The target is large ribosomal subunit protein bL25 from Caloramator.

Target sequence: MNQVVALERIENPNSVRRFGFIPAILYGKGVSSPQKVKIAKKDVLKLLRHNSKNSKVYVDYKNNKYFCVIKDVQLDYLNKDILHLEFQAVHEDEVVKIELPVIFEGEEFLEAKGFILETYMSKIEVMGRLKDLPEVIKIDVKDKKLGDKITIEDLNLGEEIKILEDLDKVIAVVSNSETEDIAS

Starting minibinder: QELSEEDQEYFREAMEYASELYEDIRKAYEAGEFPSKEEFMEAMRFLAEFVYMALRLIGLNDLADEVLSVAGDTSALVKKLIELARRARQ

All structures and outcomes here are computed predictions, and none has been measured at the bench.

## Step 1: D24E/L57M

Introduced into the starting binder, D24E/L57M is a predicted improvement for binding and becomes the running best. On binder helix 2, L57 lies against target Q3 and V5. The longer, more flexible methionine keeps both and also reaches target V4, while binder M53 loses touch with target K38. Position 24, on helix 1, has no consistent target contact as either acid. The wider reach of M57 is the likelier explanation, but neither mutation is tested alone.

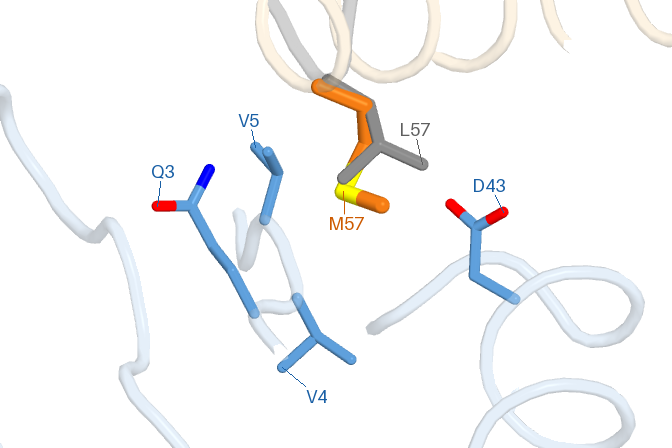
L57M beside target Q3, V4, V5 and D43, with the old side chain in gray, the new one in orange and target residues in blue. These views use one predicted model apiece and draw its polar contacts as dashes; the description keeps to bonds found in a majority of the models.

## Step 2: Y10W/Y52R

Engineered into the running best, Y10W/Y52R is predicted to loosen binding severely, so it is dropped. Binder Y10, on helix 1, rests against target D43 and hydrogen bonds to it, while Y52, on helix 2, covers target L7. The variant cannot be placed reliably on the target. Tryptophan lacks the tyrosine hydroxyl, and arginine puts a charge beside a leucine, so either could be responsible.

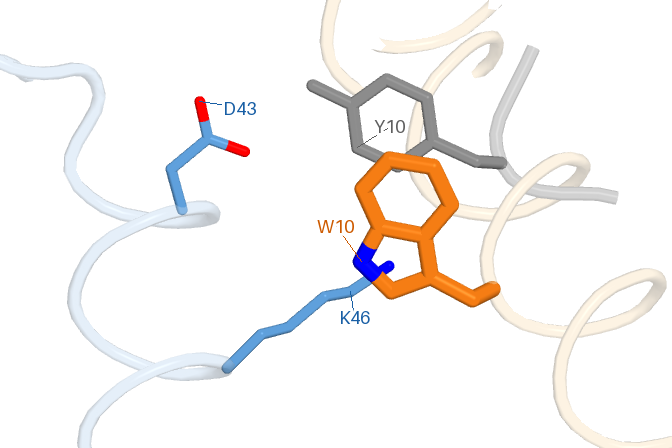
Y10W with target D43 and K46.

## Step 3: Y17W/F50L

Per the model, Y17W/F50L probably impairs recognition of the target, and the running best stands. On binder helix 1, tryptophan keeps the contact of Y17 with target K42 and adds G20. On helix 2, F50 sits against target A40 and K42, whereas leucine meets F21 and A40. Leucine may cover this surface less well than a flat ring, or tryptophan may be too bulky; the pair does not separate these possibilities.

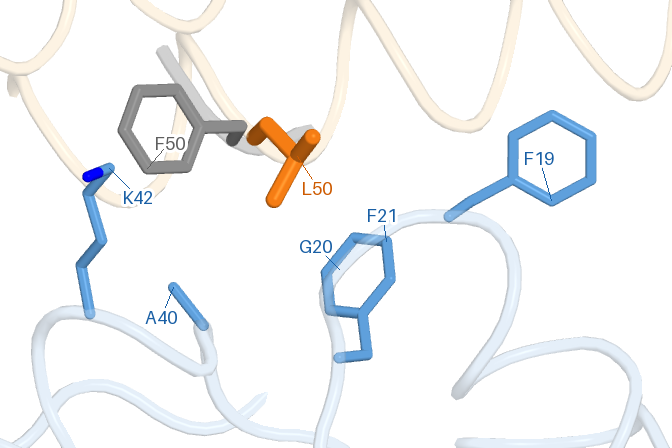
F50L among target F19, G20, F21, A40 and K42.

## Step 4: Y17T/M57I

With Y17T/M57I included, the binder is expected to underperform the running best by a wide margin, and neither mutation is kept. Binder Y17 leans on target K42 and M57 spans target Q3, V4 and V5, but the variant has no dependable bound structure. Both replacements are beta-branched, which helices tend to disfavor, and isoleucine may also lack the reach to follow the target strand.

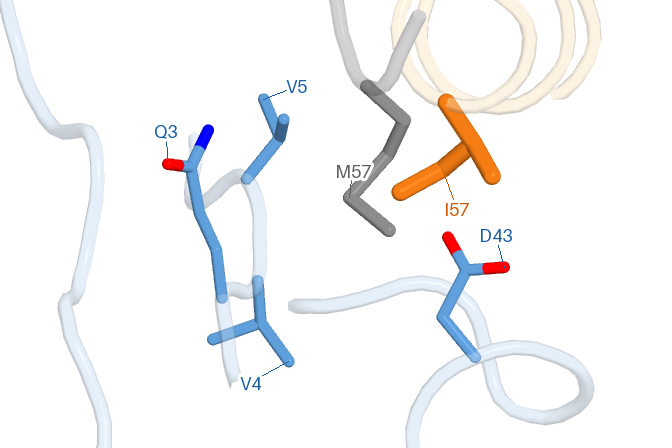
M57I next to target Q3, V4, V5 and D43.

## Step 5: M53F

Relative to the running best, M53F is predicted to bind far worse and is discarded. M53, on binder helix 2, fits against a hydrophobic patch made of target V5, L7, F21 and I39. With phenylalanine, the model finds no convincing way to dock. Both side chains are nonpolar, so shape is the likely problem: a rigid ring may not fit where methionine can bend.

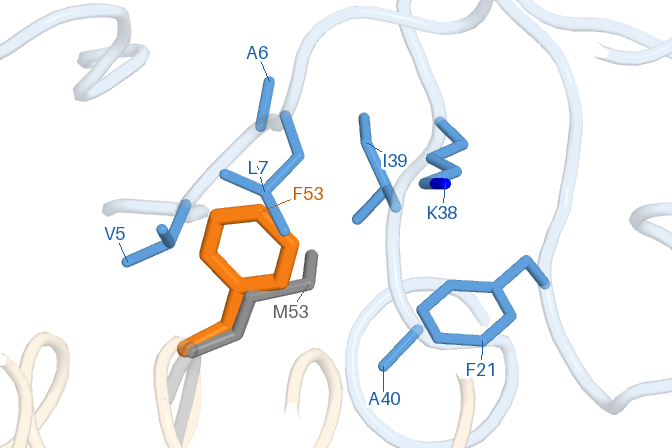
M53F laid onto the earlier design's pose, near target V5, L7, F21 and I39.

## Step 6: Y17H

Introduced into this binder, Y17H is an improvement for computed binding and joins D24E/L57M in the running best. Binder Y17 touches target K42, yet the smaller histidine makes no lasting target contact. Elsewhere, binder M57 picks up target D43. A smaller ring may let the helices settle differently, although the contacts alone do not explain the gain.

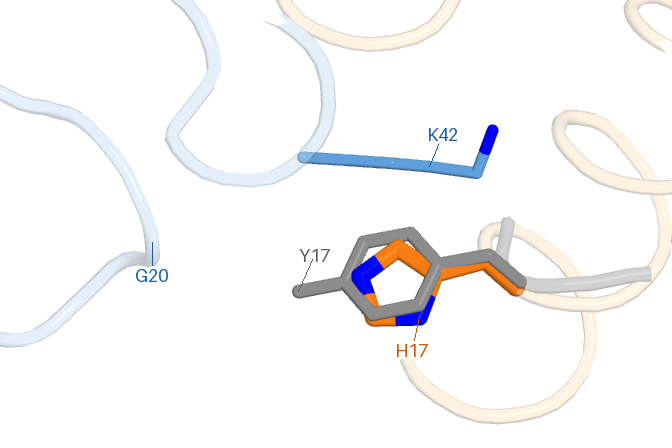
Y17H with target G20 and K42.

## Step 7: E49D

Engineered into the running best, E49D leaves predicted binding about the same and is not adopted. On binder helix 2, E49 touches target L7 and forms a salt bridge with K38, close to the like charge of target E11. Aspartate retains all of this and also nestles against K38, while binder M53 gains target A6. Either acid seems able to serve the lysine, and the added contacts bring no evident benefit.

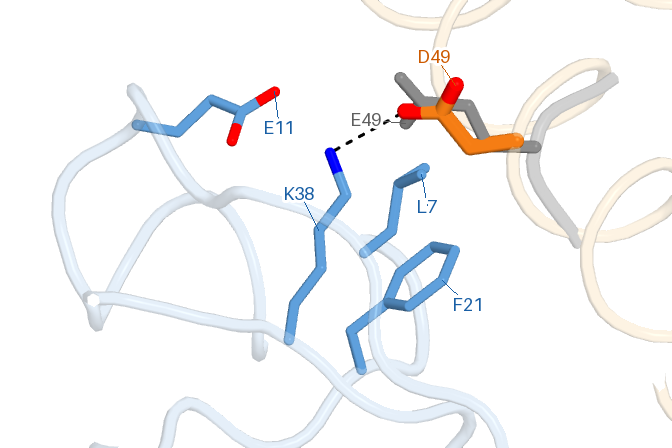
E49D among target L7, E11, F21 and K38.

## Step 8: F46L

Per the model, F46L greatly impairs recognition of the target, so phenylalanine stays. F46, on binder helix 2, sits among target E11, V16, F19 and F21. With leucine there, no reliable complex emerges. This single mutation suggests that hydrophobicity is not enough, and that the two target phenylalanines favor a broad aromatic partner.

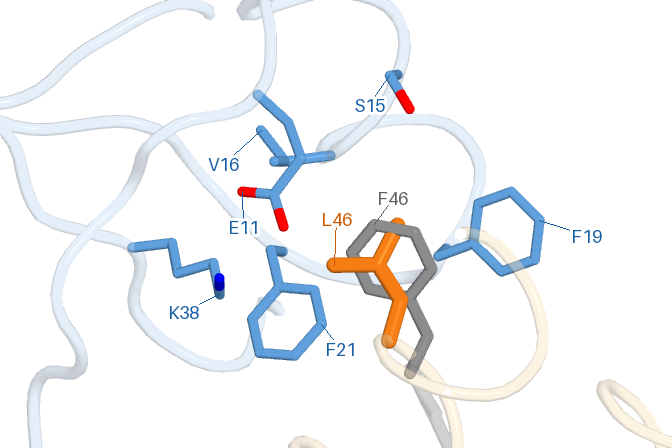
F46L facing target E11, V16, F19 and F21.

## Step 9: F46Y

With F46Y included, the binder is expected to track the running best closely, and the mutation is not carried forward. Tyrosine keeps the ring's contacts with target E11, F19 and F21, adds a hydrogen bond to E11 and loses V16. The shared ring probably does most of the work, with the new polar bond perhaps offsetting the lost nonpolar contact.

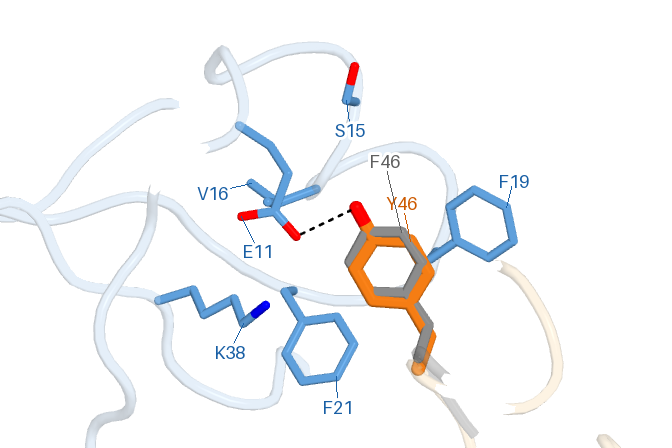
F46Y facing target E11, V16, F19 and F21.

## Step 10: A14I

Relative to the running best, A14I binds far worse in the prediction and is dropped. A14, on binder helix 1, has no regular target partner, and the variant's position on the target is uncertain, so contacts offer no explanation. A larger, branched side chain might crowd its neighbors or disturb the helix that carries Y10.

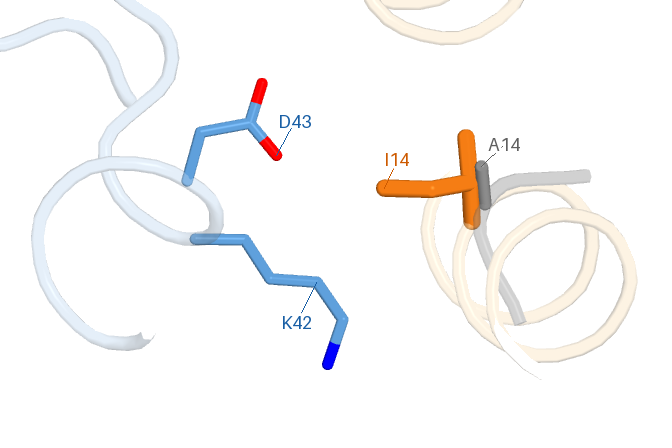
A14I with target K42 and D43.

## Step 11: F46Q/V51A

Introduced into this binder, F46Q/V51A is a major setback for predicted binding and is not kept. Glutamine removes the ring that meets target E11, V16, F19 and F21, and no trustworthy bound arrangement remains. That agrees with F46L. However, V51 on helix 2, which makes no sustained target contact, may support the binder's own fold, so trimming it could contribute.

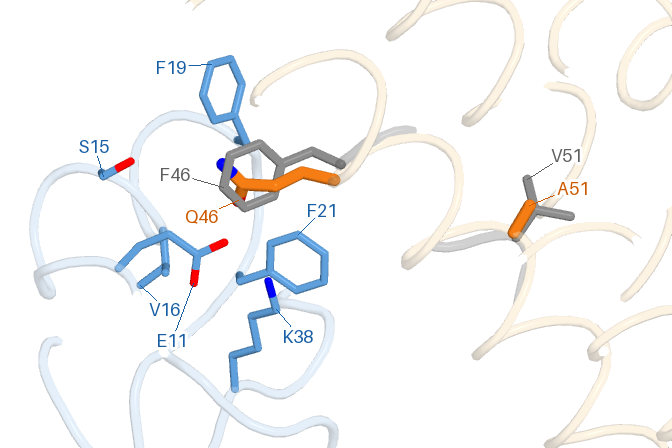
F46Q/V51A with target E11, V16, F19 and F21.

## Step 12: E13L

Engineered into the running best, E13L sharply loosens modelled binding and is rejected. E13, on binder helix 1, forms a salt bridge with target K42 in the starting design, though it has no persistent contact in the running best. Leucine only grazes K42. Losing a negative charge near that lysine may matter, but the contacts do not account for so large a drop.

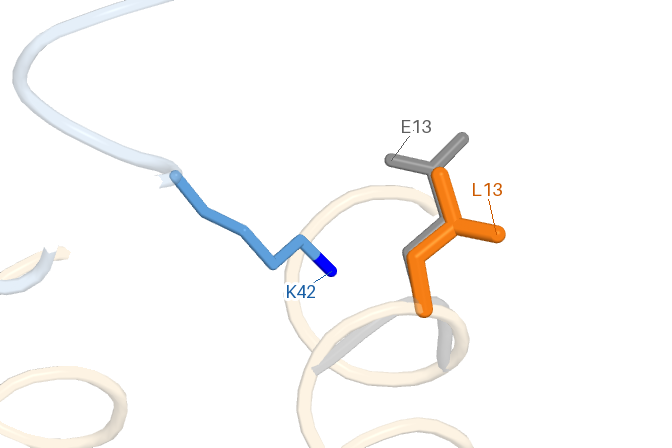
E13L beside target K42.

## Step 13: Y10F/M53F

Per the model, Y10F/M53F badly impairs recognition, leaving the running best unchanged. Y10F removes the hydroxyl that bonds to target D43, and M53F again puts a ring where methionine meets target V5, L7, F21, I39 and now A40. The variant has no well-defined binding mode. M53F was already very damaging alone, so this says little about Y10F.

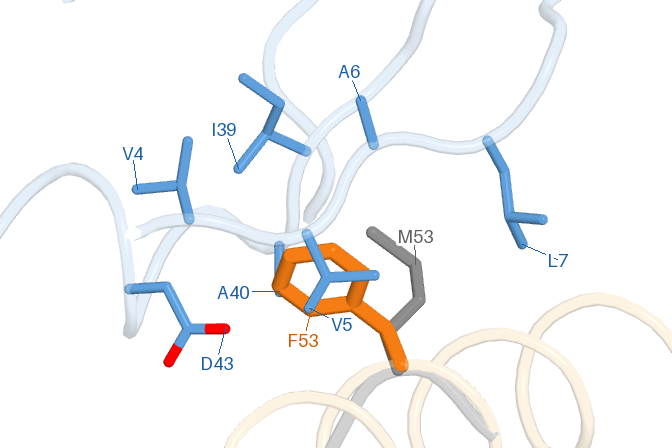
M53F laid onto the earlier design's pose, near target V5, L7, I39 and A40.

## Step 14: Y10F/A43L

Carrying Y10F/A43L, the binder is expected to fall far short of the running best, and both mutations are dropped. Binder A43, on helix 2, tucks against target F19, while binder Y10 bonds to target D43. The model cannot settle on a complex for the variant. Leucine may overfill a space suited to a methyl group, the missing hydroxyl may be costly, or both.

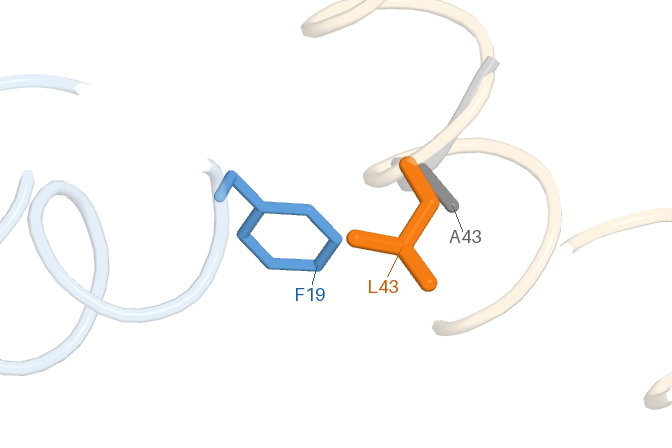
A43L laid onto the earlier design's pose, beside target F19.

## Step 15: A43L/R45H

Relative to the running best, A43L/R45H is predicted to bind far worse and is set aside. R45, on binder helix 2, forms a salt bridge with target E11, despite lying near the positive target K38. Again there is no credible docked structure. Histidine, shorter and mostly neutral, is unlikely to keep that bridge, and leucine may crowd target F19. A43L is common to this loss and the previous one, but neither isolates it.

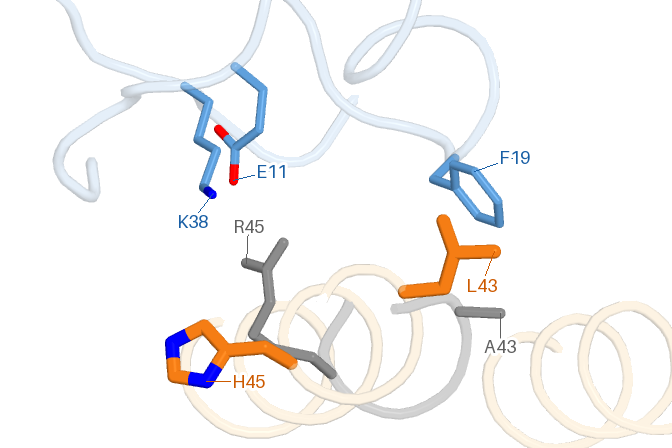
A43L/R45H with target E11, F19 and K38.

## Step 16: A14W/F46W

Introduced into this binder, A14W/F46W is a large setback for computed binding and is discarded. Its placement is too uncertain to read new contacts. Tryptophan may be oversized for the site F46 occupies among target E11, V16, F19 and F21. But enlarging binder A14, which has no direct target partner, was already costly with isoleucine, so A14W could explain the loss by itself.

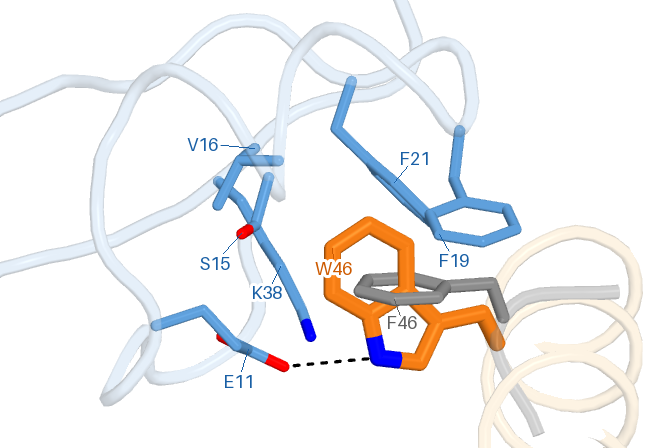
F46W facing target E11, V16, F19 and F21.

## Step 17: M53A

Engineered into the running best, M53A is predicted to tighten binding and is kept. Methionine touches target V5, L7, F21, I39 and A40, whereas alanine reaches only V5. Meanwhile, binder F46 gains contact with target K38. Alanine beats methionine here and phenylalanine does far worse, which suggests that space is tight and a small, helix-friendly residue lets the neighboring side chains seat better.

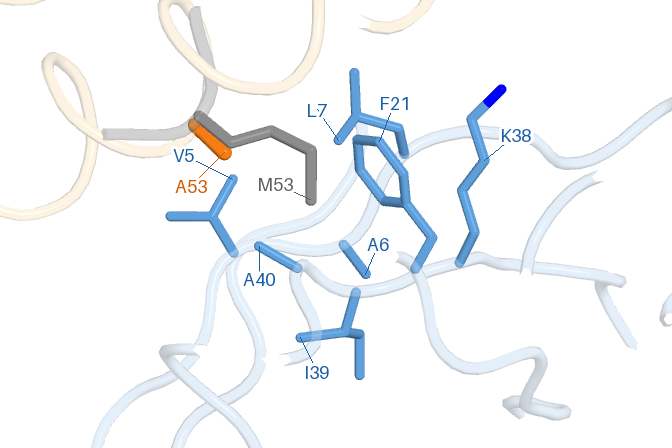
M53A near target V5, L7, F21, K38, I39 and A40.

## The resulting design

The best design overall comes from step 17 and carries Y17H/D24E/M53A/L57M. It is predicted to bind far better than the starting binder, and its interface is modelled with confidence.

Final sequence: QELSEEDQEYFREAMEHASELYEEIRKAYEAGEFPSKEEFMEAMRFLAEFVYAALRMIGLNDLADEVLSVAGDTSALVKKLIELARRARQ

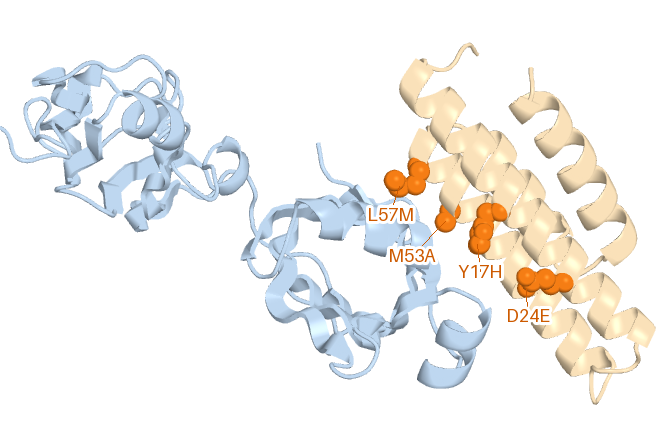
The whole final complex, with the target in pale blue, the binder in pale orange and side chains that differ from the start as orange spheres.

## What this target wants

The predictions favor an interface carried mainly by binder helix 2. Position 46 wants phenylalanine or tyrosine against target F19 and F21, supported by binder F50 on target F21, A40 and K42, and binder Y52 on target L7. Alanine suits position 53, by target V5, and remains at 43, by target F19. Methionine at 57 follows target Q3 through V5, although its gain is shared with D24E.

Around that core, the favored design keeps an acid of either length at 49 for target K38, R56 for target D60 and N63, and Y10 for target D43. On helix 1, the predictions also prefer glutamate to leucine at 13, alanine at 14, and histidine to tyrosine at 17, even without stable target contacts.

The clearest things to avoid are leucine at 46 or 13, phenylalanine at 53 and added bulk at 14. Enlarging binder A43 or replacing Y10 also looks risky, on evidence from paired mutations only. Overall, the predictions favor a close fit, with small residues beside the aromatic anchors, over simply adding hydrophobic bulk.